# Reviewing a minibinder against a Helicobacter Sua5/YciO/YrdC/YwlC family protein

One tyrosine stood out in the binding site of this Sua5/YciO/YrdC/YwlC family protein from an unclassified Helicobacter. Its backbone paired with a strand of a 71-residue minibinder, and it also met the binder's helix. All structures here were computed, and each effect was judged from a model's assessment of the interface, with nothing measured in a lab.

Target sequence: MKDLVYLAQTDTTLGLLSQSEVLLNKAKDAPLTKNLLKQFSDFDKARIPKAFKFYVRRASKSSFIVKGSSFRISKDKKFNRFLKFFESGLYSSSANLHKKEFSLEFAKSVADVYVIDERGLSECRASKIYKLSASKIKRVR

Starting binder: QKDAALILIDAKNPARSFPFFGETGNIDRKPAPDEEVELDFFGETFRLRRSDSPEKRAAVSRRIVELLDAN

Binder Ile7, Ile9 and Ala11 made backbone hydrogen bonds to target Ile116, Tyr114 and Asp112, respectively. A target helix carrying Arg81 and Phe82 flanked this pairing. Each variant was made from, and compared with, the reference, meaning the best design up to that point. Mutations always refer to the binder.

## Glu23Tyr

Glu23, on the binder's second strand, only grazed target Arg81. Tyrosine there was predicted to be harmless but no improvement, and the reference stayed. The new residue rested against Arg81, while contacts were both gained and lost elsewhere, perhaps evening out.

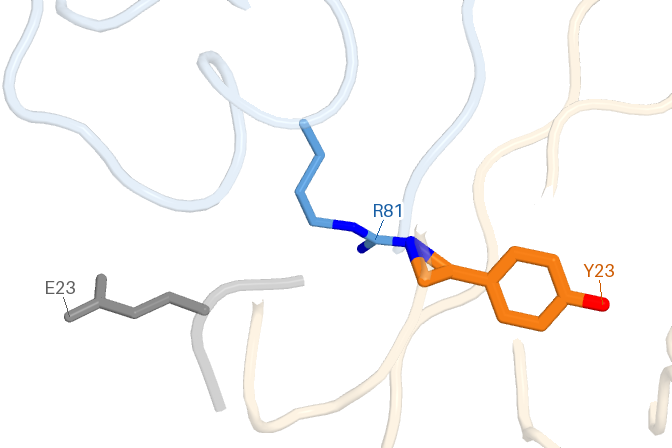
Glu23Tyr near target Arg81, with the old side chain overlaid in gray, the new one in orange and the target in blue. Throughout, dashed lines are the polar contacts of just the one model drawn; some don't hold up in repeat predictions, and the text doesn't count them.

## Ile64Trp

In the binder's helix, Ile64 lay against target Ile116. The mutation was predicted to be harmful and was dropped. The variant could not be placed reliably on the target, possibly because tryptophan was too bulky beside the paired strands.

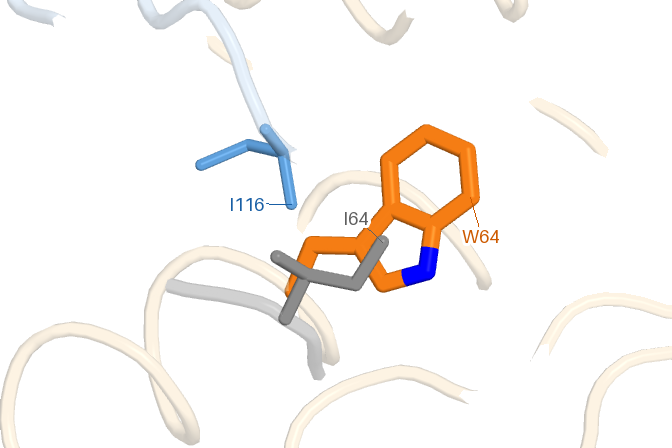
Ile64Trp laid onto the earlier pose, with target Ile116.

## Ile27Trp

Loop residue Ile27 leaned on target Arg81. Here too, tryptophan was predicted to be harmful, leaving the reference unchanged. No dependable binding arrangement emerged, so crowding against the target helix was only a guess at the cause.

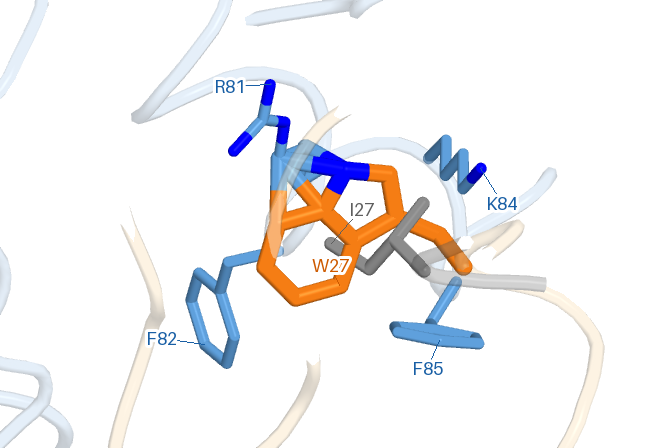
Ile27Trp with target Arg81, Phe82, Lys84 and Phe85.

## Phe42Tyr

Phe42, in a loop after the third strand, touched target Gly120. Adding a hydroxyl was predicted to be helpful, and this variant became the reference. Tyr42 hydrogen-bonded to the backbone of target Leu121, a likely source of the gain, since phenylalanine's ring cannot form that bond. Binder Leu68 also came into contact with target Tyr114.

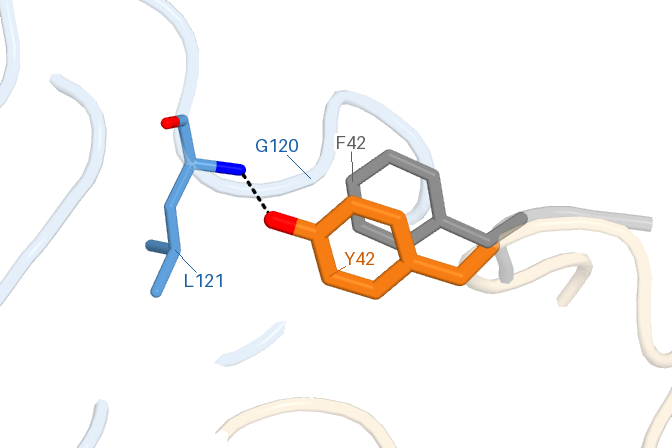
Phe42Tyr beside target Gly120 and Leu121.

## Phe41His

On the third strand, Phe41 covered target Ile116 and Gly120. Histidine was predicted to be harmful and was not kept. The modelled complex became uncertain, plausibly because a smaller, more polar ring suited this nonpolar patch poorly.

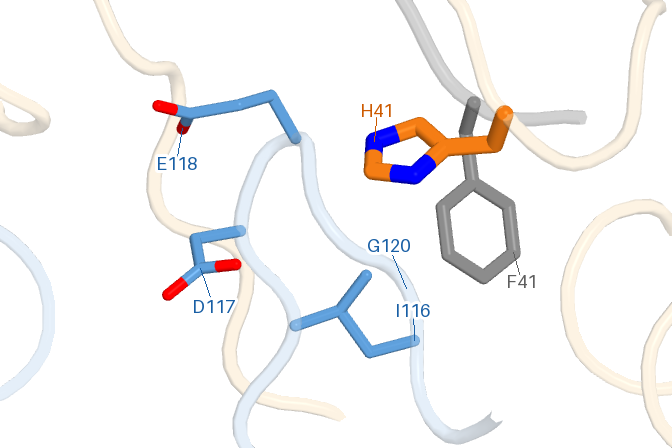
Phe41His with target Ile116, Asp117, Glu118 and Gly120.

## Ala5Asp, Leu8Ile and Asp40Leu

On the first strand, Leu8 nestled against target Phe82, Val113 and Val115, while Ala5 only skimmed target Arg81 and Ile116 through Glu118. Third-strand Asp40 brushed target Glu118. Together the mutations were predicted to be harmful, and none was retained.

The binder shifted, Ile8 kept only Val115, and binder Leu68 left target Tyr114. Asp5 and Leu40 remained peripheral. Isoleucine's branching near the backbone may have fitted the patch less well, but its effect was not isolated.

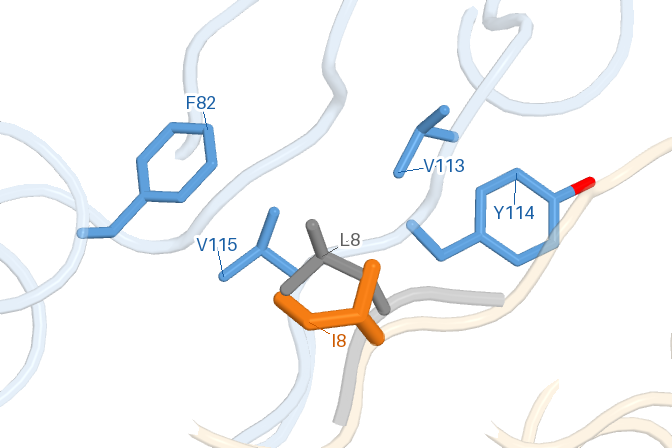
Leu8Ile with target Phe82, Val113, Tyr114 and Val115.

## Ala4Phe, Asp40Glu and Leu68Met

First-strand Ala4 made a backbone hydrogen bond to target Arg81, Asp40 lay at the fringe of target Glu118, and helical Leu68 met target Tyr114 and Leu121. This combination was predicted to be helpful, so all three mutations entered the reference.

Phe4 lay along target Lys78 and Arg81, whose long side chains can support an aromatic ring. Met68 kept leucine's partners and also reached target Leu104, while Glu40 stayed marginal. The added packing probably mattered, though no single mutation could be credited.

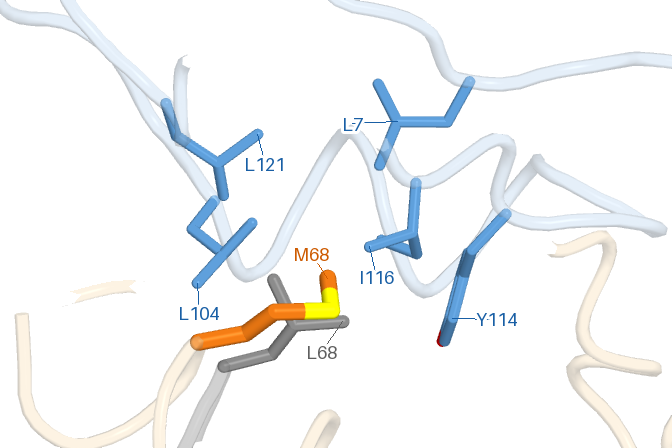
Leu68Met among target Leu7, Leu104, Tyr114, Ile116 and Leu121.

## Asp69Tyr

Near the end of the binder's helix, Asp69 formed a salt bridge with target Lys108. Tyrosine was predicted to be very harmful and was rejected. The model found no trustworthy placement, and either the lost charge or the added bulk could have been responsible.

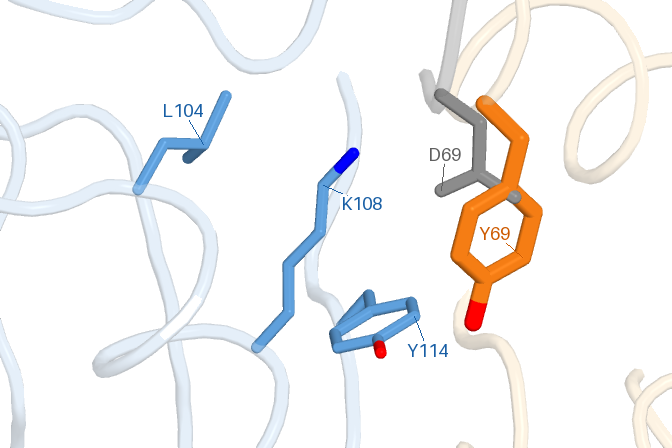
Asp69Tyr near target Leu104, Lys108 and Tyr114.

## Asp69Glu

This mutation lengthened the same acidic partner of target Lys108 by one carbon. It too was predicted to be very harmful, and aspartate stayed. Glu69 kept the salt bridge and lay against the lysine, while binder Ile9 lost contact with target Ile116. These contacts did not explain so large a drop, but charge alone was evidently insufficient.

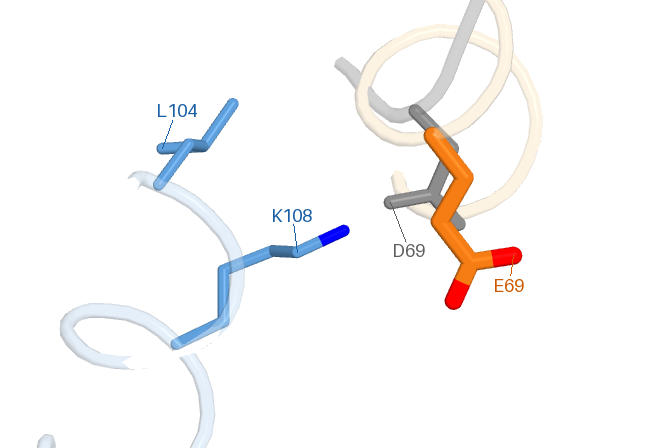
Asp69Glu with target Leu104 and Lys108.

## Phe4Ser, Leu6Gln and Ile7Asp

Along the first strand, Phe4 contacted target Lys78 and Arg81, Leu6 contacted target Phe82 and Val115, and Ile7 paired its backbone with target Ile116. Making all three polar was predicted to be severely harmful, and the reference held. No credible complex remained. Lost nonpolar packing or a destabilized strand could account for that, with each mutation's share unknown.

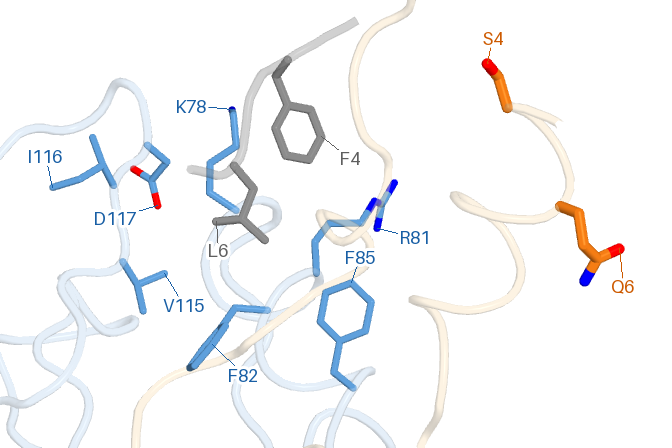
Leu6Gln and Phe4Ser laid onto the earlier pose, near target Lys78, Arg81, Phe82 and Val115.

## Phe41Tyr

Phe41 still sat over target Ile116 and Gly120. Tyrosine was predicted to be harmless, performing about like the reference, and was not adopted. It preserved both contacts. Taken with histidine, this suggested that a six-membered aromatic ring suited the patch and a hydroxyl added little.

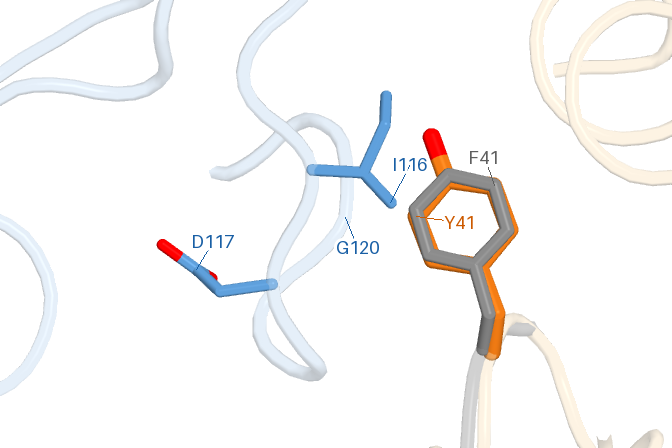
Phe41Tyr beside target Ile116, Asp117 and Gly120.

## Phe4Ile

The ring of Phe4 rested on target Lys78 and Arg81. Exchanging it for isoleucine was predicted to be very harmful, so phenylalanine remained. Ile4 touched target Arg81 and Glu118 but missed Lys78, and binder Leu39 lost target Asp117 and Glu118. A compact, branched side chain apparently could not replace the broad ring.

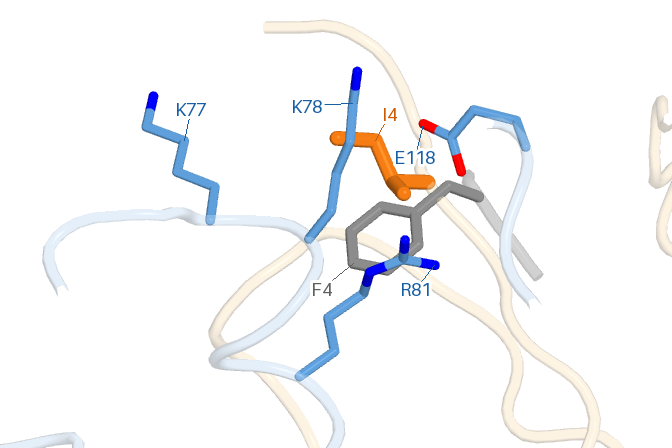
Phe4Ile with target Lys77, Lys78, Arg81 and Glu118.

## Val65Trp

From the binder's helix, Val65 pressed against target Tyr114. The variant was discarded after tryptophan was predicted to be strongly harmful. Its position on the target was unresolved, perhaps because there was little room beside the tyrosine.

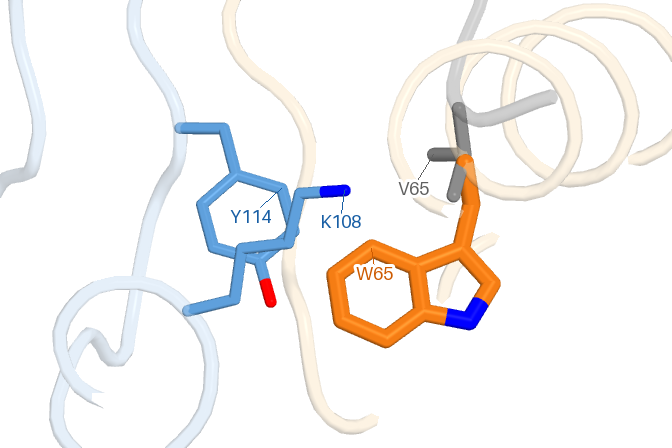
Val65Trp near target Lys108 and Tyr114.

## Phe4Leu

Leucine replaced the Phe4 ring that spanned target Lys78 and Arg81. This was predicted to be harmful and was not carried forward. Leu4 scarcely reached Arg81, binder Ile9 lost target Ile116, and binder Phe41 lost target Gly120. As with isoleucine, being nonpolar did not seem enough.

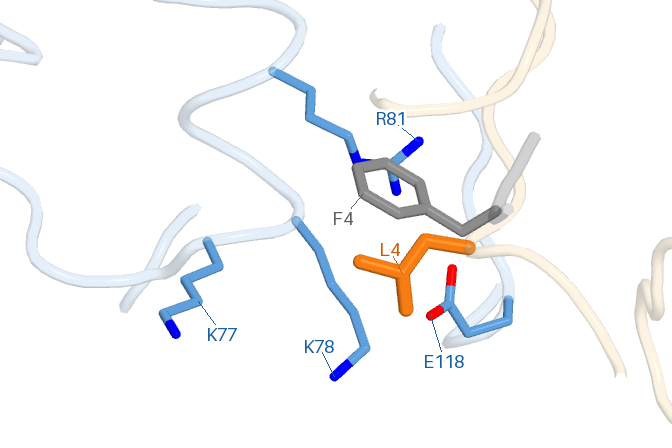
Phe4Leu with target Lys77, Lys78, Arg81 and Glu118.

## Pro19Ala

Pro19, on the second strand, had no consistent contact with the target. Alanine was predicted to be helpful and joined the reference. It had no consistent contact either, and binder Ile9 lost target Ile116, so the interface offered no explanation. Restoring the backbone NH that proline lacks may have favored the binder's own sheet.

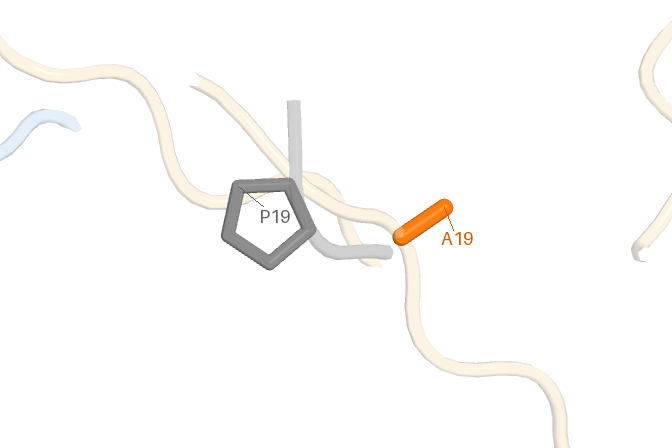
Pro19Ala with the old binder laid onto the new pose and no target residue close enough to draw.

## Asp69Tyr with Ala19 present

Asp69 still paired with target Lys108 in the updated reference. Once again, tyrosine was predicted to be very harmful and was left out. This time Tyr69 lay against Lys108 and hydrogen-bonded to target Tyr114, and binder Tyr42 touched target Gly120. These additions apparently could not substitute for aspartate's short-reach salt bridge.

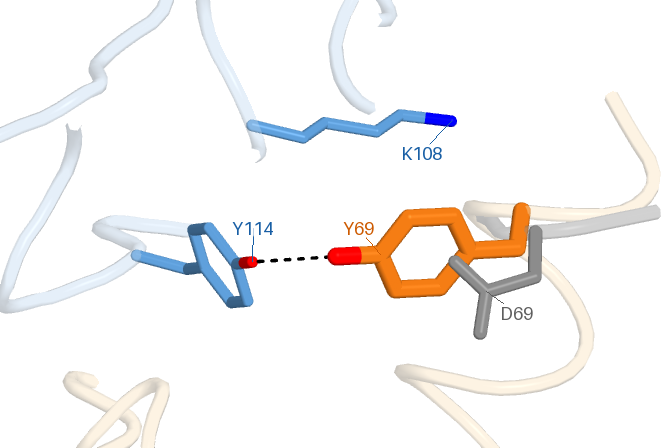
Asp69Tyr beside target Lys108 and Tyr114.

## Leu6Val

First-strand Leu6 contacted target Arg81, Phe82 and Val115. The smaller valine was predicted to be helpful, giving a new reference. Val6 met target Lys78 and Arg81, and binder Phe21 gained a backbone hydrogen bond to that arginine. Valine favors strands, and its size may have let the sheet settle closer to the target helix.

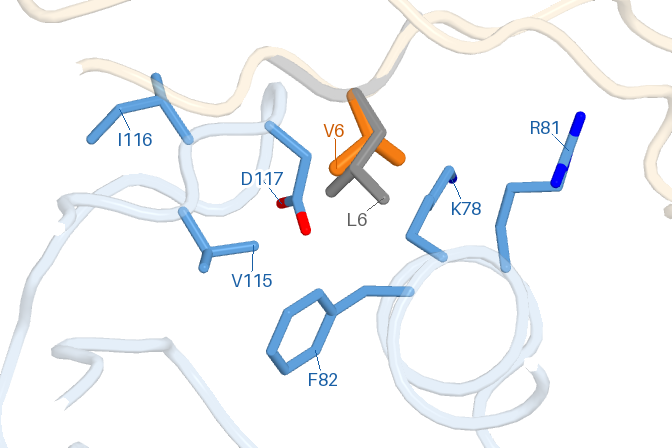
Leu6Val with target Lys78, Arg81, Phe82 and Val115 through Asp117.

## Ala4Phe, Leu6Val, Pro19Ala, Asp40Glu, Phe42Tyr and Leu68Met together

The Leu6Val variant, carrying these six mutations, was the best overall. It was predicted to be far better than the start, with a confidently modelled interface.

Final binder: QKDFAVILIDAKNPARSFAFFGETGNIDRKPAPDEEVELEFYGETFRLRRSDSPEKRAAVSRRIVELMDAN

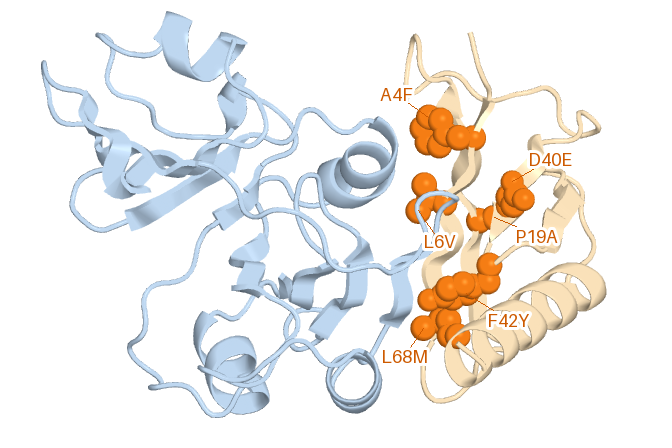
The whole final complex, with the target pale blue, the binder pale orange and the mutated side chains as orange spheres.

## What this target wanted from a binder

The predictions favored backbone pairing through binder positions 7, 9 and 11, with Leu8 against target Phe82, Val113 and Val115. Facing target Lys78 and Arg81, they preferred an aromatic ring at position 4 and a compact valine at 6.

Across the strand, they favored phenylalanine or tyrosine at binder position 41 and specifically aspartate at 69, opposite target Lys108. Tyrosine was preferred at 42, although its hydrogen bond was not among the final contacts. Met68 fitted against target Tyr114 and Leu121 but was never tested alone. Away from the interface, alanine was favored over proline at binder position 19.

The predictions argued against tryptophan at binder positions 27, 64 and 65, histidine at 41, isoleucine or leucine at 4, glutamate or tyrosine at 69, and making positions 4, 6 and 7 polar together.